# Fitting a nanobody to a HicB antitoxin

The surface this nanobody covered was a patch of β-strands with exposed aromatic side chains, bordered by acidic loops and a helix. It belonged to a type II toxin-antitoxin system HicB family antitoxin from Fructilactobacillus.

Target sequence: MAEKILVYPVILKQEAHDVFVTIPDIDGGYTQGDNVEDAIRMAQDAMGNLLEDVDGKDYPQASNPNDLKLQDDENLVYVAINIDDFKRRYSKTVRTNVTIPKALKEKAKQEHINLSRVLTDALYEVMR

Starting nanobody: EVQLVESGGGLVQPGGSLRLSCAASGGTISGYIIGWFRQAPGKEREFVAAIFVRSGSTAYADSVKGRFTISADNSKNTAYLQMNSLKPEDTAVYYCAKIGRGGRLDWGQGTLVTVSS

In silico complex, binder last:
Amino acid sequence: MAEKILVYPVILKQEAHDVFVTIPDIDGGYTQGDNVEDAIRMAQDAMGNLLEDVDGKDYPQASNPNDLKLQDDENLVYVAINIDDFKRRYSKTVRTNVTIPKALKEKAKQEHINLSRVLTDALYEVMR
Amino acid sequence: EVQLVESGGGLVQPGGSLRLSCAASGGTISGYIIGWFRQAPGKEREFVAAIFVRSGSTAYADSVKGRFTISADNSKNTAYLQMNSLKPEDTAVYYCAKIGRGGRLDWGQGTLVTVSS
Repeated sequence: MAEKILVYPVILKQEAHDVFVTIPDIDGGYTQGDNVEDAIRMAQDAMGNLLEDVDGKDYPQASNPNDLKLQDDENLVYVAINIDDFKRRYSKTVRTNVTIPKALKEKAKQEHINLSRVLTDALYEVMR
Repeated sequence: EVQLVESGGGLVQPGGSLRLSCAASGGTISGYIIGWFRQAPGKEREFVAAIFVRSGSTAYADSVKGRFTISADNSKNTAYLQMNSLKPEDTAVYYCAKIGRGGRLDWGQGTLVTVSS
């Protein structure tokens, strides 16, 4: 199965307490992160979330970096996303109630485990 | 958590002006990106404007630049969209949204703007 990888230029602007993210080629393509590493992750997530309902050949064309004008406090990075994988993992979600052993829930809380993500990944694995 | 309520929509003649409000409750808008989107009948929802409330930085869709102005008032926990020189093609339901981490959108209920003679 061929999977589609999208790559877009992303503009990062360091601010006093966070990093402002602009994705020029995606309508409404804004987010922010706590630092550069987090901002790059947030940019990838924003690409996936904003393009979730876009079909096949309708993805925005990436700008030529030479056509983008950066301010002195801005940096350009390329961010890639496997959009097909993103759509499979992070499509629209619904609330579901589950019951798990108390000791397991308490340990998961201590380790800061995201139960919804673990459940989703496990379901995909089981349903292969 | 943060709930957004739009207001200020209505019927207006071409060339007229209207100000939309996006009042937030259950949390402050400072530190967030607040955006306006619109959806005309039979069309996809499209971006209109955004403001980074903390810094005051703004962004606009090309179709509204020079006519629309987004602003925020932290003391009233409210964002505004001032719409001037309105055209029939601006007719849409306008949605306010909190643009969160990873571009996740938390929408308001929408307010209808009709530009017609």

Every structure and binding effect described here was computed, not measured.

In the starting model, binder residues I33, F47, A50, F52, A59 and I99 surrounded the target's Y30. The binder's CDR3 loop hydrogen-bonded through its backbone to target T31, A46 and N49, while its R101 formed salt bridges with target D34 and D38. Each design was made from the best one so far, called the parent, and edits carried forward only when their design replaced it.

## Around the aromatic patch

The first design combined F52→Y/S57→G in CDR2. F52 had rested against target F20 and Y30, while S57 had grazed target K13. The pair was predicted to bind more weakly. Y52 kept both aromatic contacts and added a hydrogen bond to the backbone of target V21. Burying a hydroxyl or loosening the loop with glycine may have cost more than that bond returned, but the two effects could not be separated.

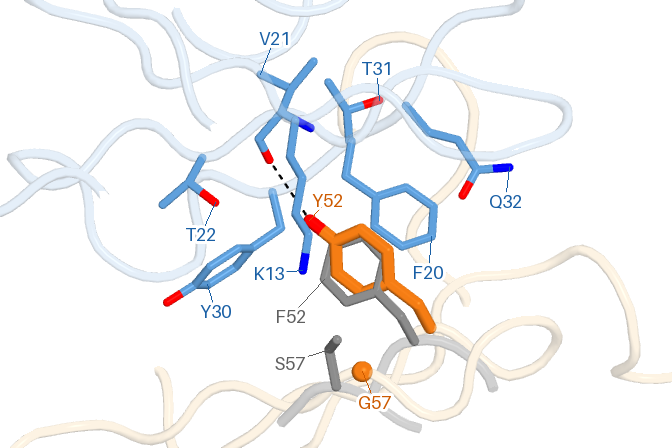
F52→Y/S57→G near target K13, F20, V21 and Y30, with old side chains in gray, new ones in orange and target residues in blue. These views use one predicted model apiece and draw its polar contacts as dashes; the discussion ignores those that don't recur across predictions.

In CDR1, I33→N replaced a side chain that lay against target Y30 and T31. This design came out behind in the prediction. It had no reliable bound position, possibly because a polar amide was a poor substitute for hydrocarbon beside the tyrosine ring.

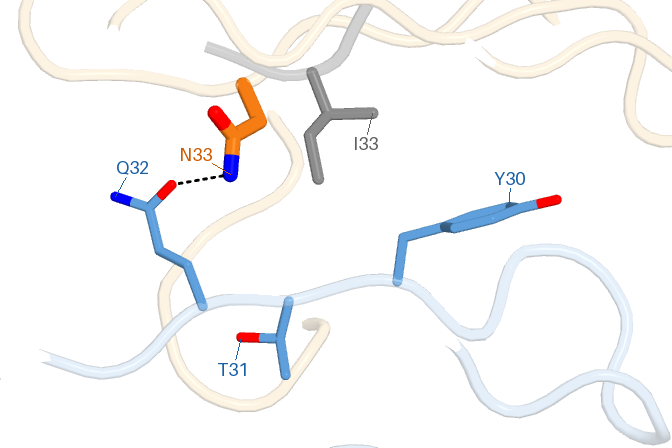
I33→N beside target Y30, T31 and Q32.

A50→L enlarged a CDR2 residue whose methyl group touched target Y30. By the score, it was inferior to the parent. The binder could not be placed with confidence, and leucine may simply have needed more room than the site offered.

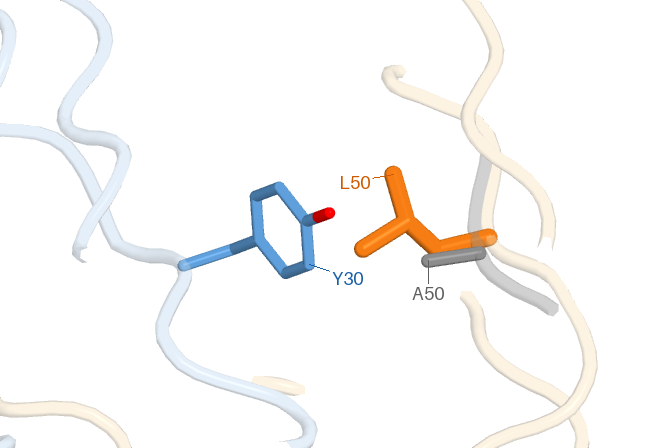
A50→L next to target Y30.

## Between strand and helix

G102→W put a bulky ring into CDR3, where the glycine backbone had hydrogen-bonded to target T31, A46 and N49. Predicted binding was far weaker. No dependable arrangement of the complex emerged. Glycine lets a backbone approach closely and bend unusually, and this spot probably required that freedom.

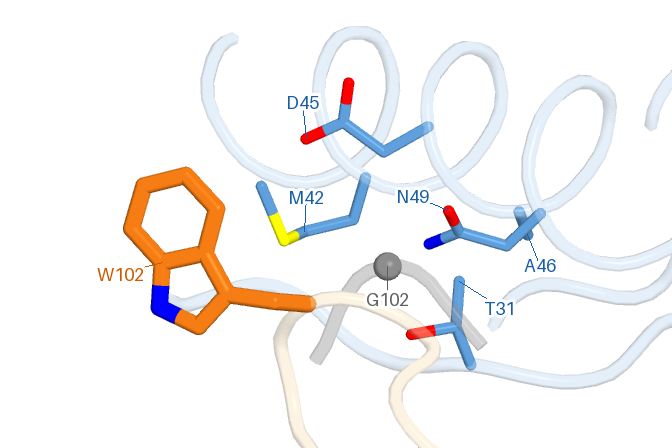
G102→W, laid onto the parent's pose, among target T31, M42, D45, A46 and N49.

Farther along CDR3, L105→R changed a residue with no lasting target contact. The design was predicted to bind far more tightly and became the parent. R105 hydrogen-bonded to the backbone of target G28 and leaned against target L50. Arginine likely suited the site because its long stem could pack while its tip donated a hydrogen bond.

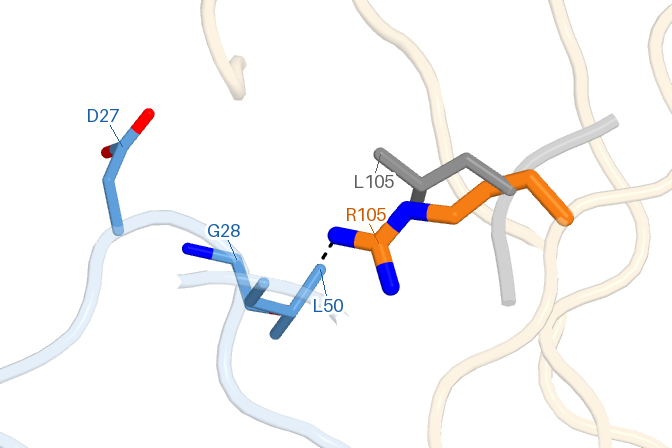
L105→R with target D27, G28 and L50.

I33→V trimmed one carbon from a CDR1 side chain that, in this parent, touched target T31 and Q32. The edit was predicted to destabilize the complex. V33 contacted target Y30 instead. Taken with the asparagine result, this suggested that both isoleucine's reach and its nonpolar character mattered.

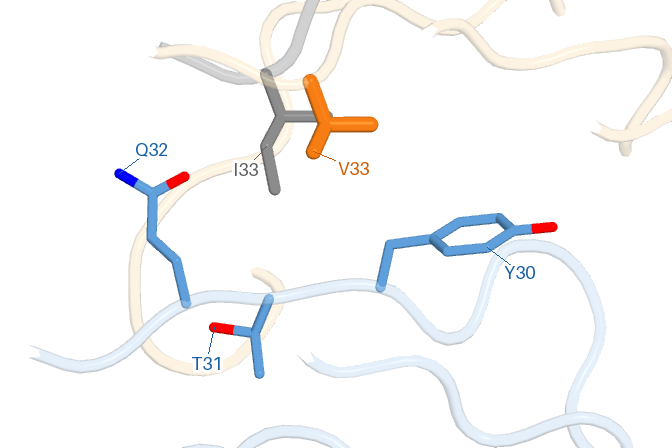
I33→V alongside target Y30, T31 and Q32.

G102→F gave an aromatic ring to the CDR3 glycine whose backbone bonded to target T31 and N49. It finished far behind the parent in the prediction. F102 kept the N49 bond and touched target M42, D45, Y124 and M127, and other binder residues gained contacts too. However, binder positions 100, 102 and 103 all lost their backbone bonds to target T31. The extra packing apparently could not replace a closely seated loop.

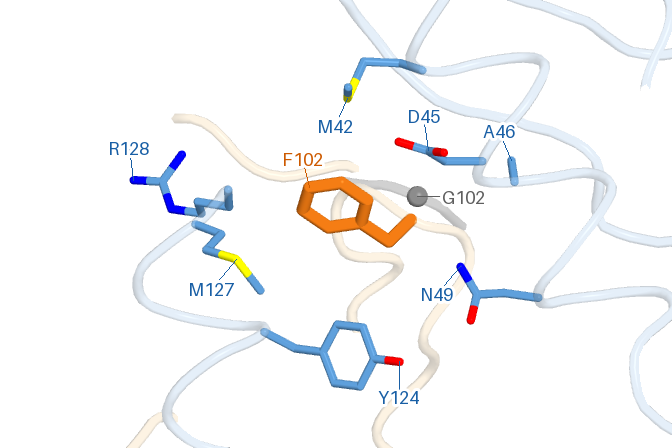
G102→F amid target M42, D45, N49, Y124 and M127.

R105→D reversed the charge of the CDR3 residue that engaged target G28 and L50. The result was far inferior by the score. D105 made no persistent contact, the binder shifted, and its G102 and G103 lost their bonds to target T31, although its R104 gained a salt bridge to target E52. Aspartate probably lacked the reach and the hydrogen-bond donors, and target D27 may have repelled it.

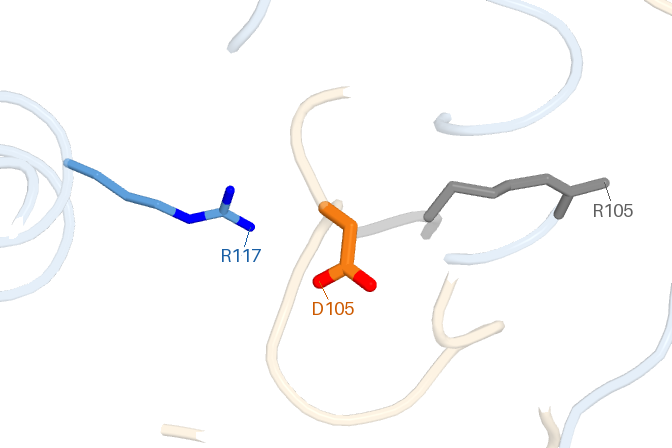
R105→D near target R117, with the old binder laid onto the new pose.

## Across the strands and their flanking loops

F52→L removed the CDR2 ring that sat against target F20 and Y30. This edit was predicted to stabilize the complex and joined R105 in the parent. L52 touched target E15 and F20. Nearby, binder I33 gained contact with target F20, while binder S55 packed against target E15 and S57 hydrogen-bonded to it. The smaller hydrophobic side chain may have let its neighbors settle closer.

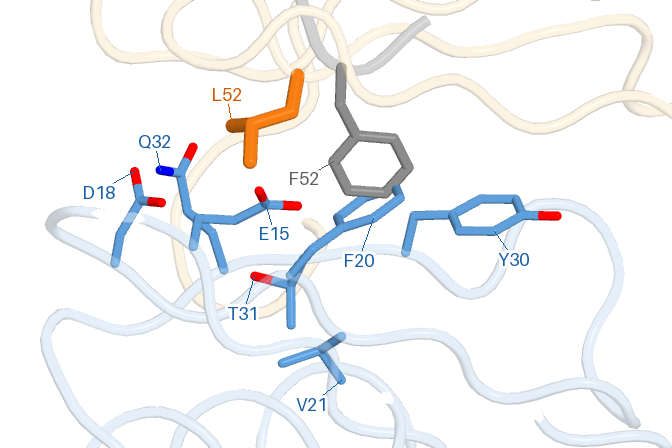
F52→L among target E15, D18, F20 and Y30.

S55→K/R105→W altered CDR2 and CDR3 together. S55 had touched target E15, and R105 had bonded to the backbone of target D27 and G28 while resting on target L50. The combination was predicted to bind far more weakly. Its placement was too uncertain for contacts to be read. Losing arginine's hydrogen bonds was a plausible cause, though the lysine could also have contributed.

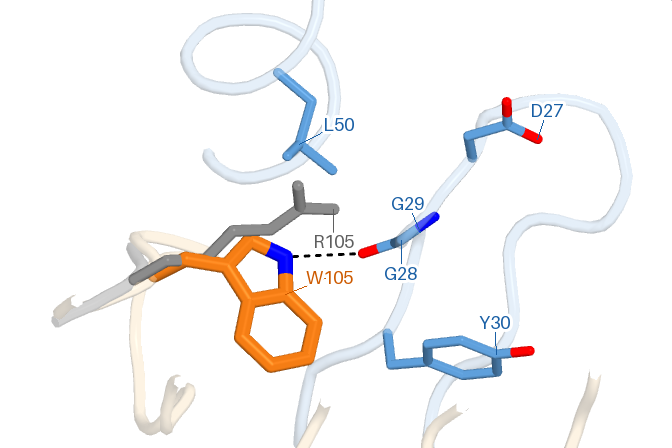
R105→W beside target D27, G28, Y30 and L50.

Y32→F took the hydroxyl off a CDR1 residue that only brushed target Q32. The prediction put it about level with the parent, which was retained. F32 made the same glancing contact, so the hydroxyl seemed to contribute little.

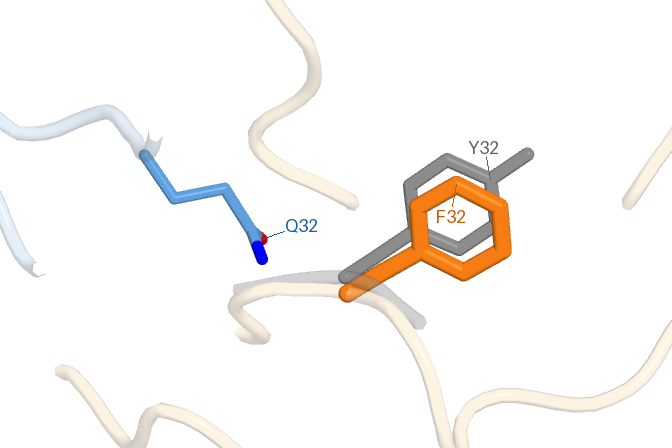
Y32→F next to target Q32.

Y32→Q exchanged that same tyrosine, with its faint touch on target Q32, for a flexible amide. Predicted binding was essentially unchanged, and the parent stayed. The glutamine also just skimmed the target. Binder I33, S55 and R105 lost contacts with target Y30, E15 and D27, respectively, and the contacts did not explain why this cost so little.

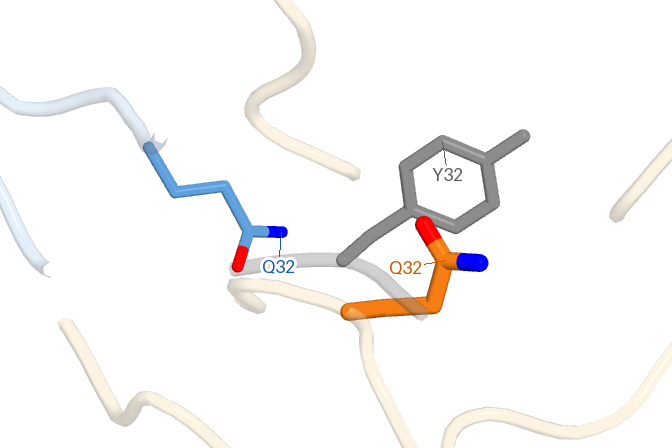
Y32→Q next to target Q32.

## From the helix to the central tyrosine

R101→L/G103→M changed two CDR3 residues. R101 had paired with target D38 and lain against target M42, while the G103 backbone had bonded to target T31. In the prediction, this design came out far behind. The binder shifted, leaving L101 only grazing target M42 and M103 grazing target D45 and N49, and its I33, S55 and S57 each lost a packing contact. The missing charge, the added bulk or both could have unseated the loop.

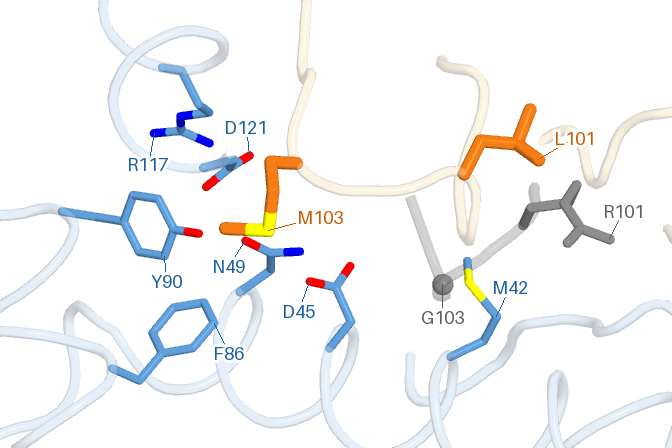
R101→L/G103→M with target residues including M42, D45 and N49.

R54→S/I99→D paired edits in CDR2 and CDR3. R54 had formed a salt bridge with target D18, and I99 by now scarcely reached target Y30. The design was superior by the score, and both edits passed into the parent. S54 only brushed D18, but D99 packed against Y30 and hydrogen-bonded to target T31. Binder F37 and A50 gained contact with Y30, and R101 regained its bridge to target D34. Meanwhile, binder A59 left Y30, and G100 and G103 lost their bonds to T31. Aspartate may have taken over the anchoring at T31, though neither edit was tested alone.

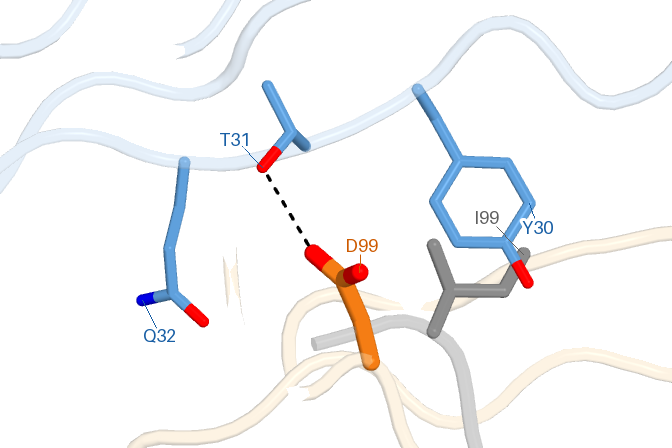
I99→D beside target Y30, T31 and Q32.

A50→R placed a long, charged side chain where the CDR2 alanine met target Y30. It was predicted to destabilize the complex. R50 reached target F20 as well as Y30, but binder G31 and S57 lost hydrogen bonds to target Q32 and K13, respectively, and binder S55 lost its packing against target E15. As with leucine here, crowding was a likely explanation.

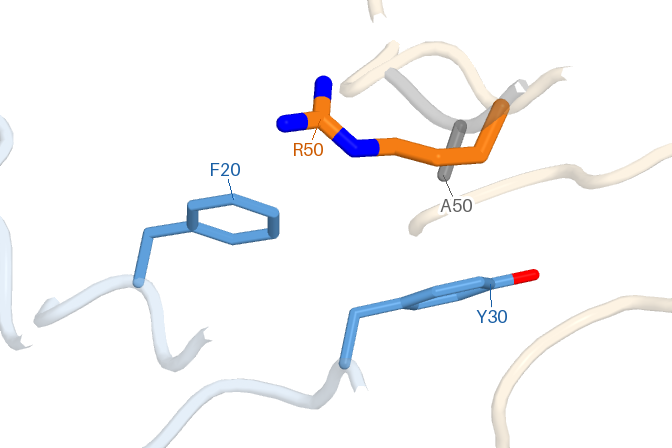
A50→R with target F20 and Y30.

## What this surface asked of a binder

The best design carried F52→L/R54→S/I99→D/L105→R. It was predicted to bind far more tightly than the starting nanobody, with a confidently modelled interface.

Final nanobody: EVQLVESGGGLVQPGGSLRLSCAASGGTISGYIIGWFRQAPGKEREFVAAILVSSGSTAYADSVKGRFTISADNSKNTAYLQMNSLKPEDTAVYYCAKDGRGGRRDWGQGTLVTVSS

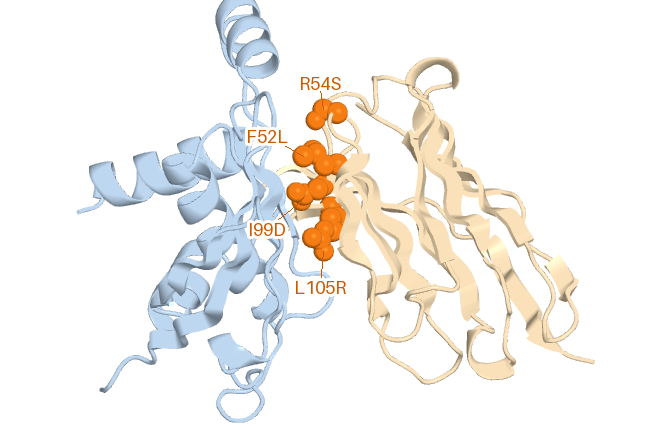
The whole final complex, with the target in pale blue, the binder in pale orange and side chains that differ from the start as orange spheres.

The predictions favored a largely nonpolar cradle for target Y30 and F20, built from binder I33, F37, F47, A50 and L52. Size mattered within it: isoleucine fared best at 33, alanine at 50 and leucine at 52.

Polar anchors surrounded that core. The clearest single gain came from arginine at binder position 105, which ended up bonded to the backbone of target G28 and Y30. Binder R101 paired with target D34 and D38, and binder G102 held the loop against target T31, A46 and N49. Binder D99, favored together with S54, also bonded to target T31, while the serines at 55 and 57 engaged target E15. Binder position 32 tolerated both replacements tried.

The predictions argued against bulk at binder positions 50 and 102, a shorter or polar side chain at 33, and an acid at 105. They also disfavored giving up R101 and G103 together. On this surface, they generally preferred a closely seated backbone to extra contacts from larger side chains.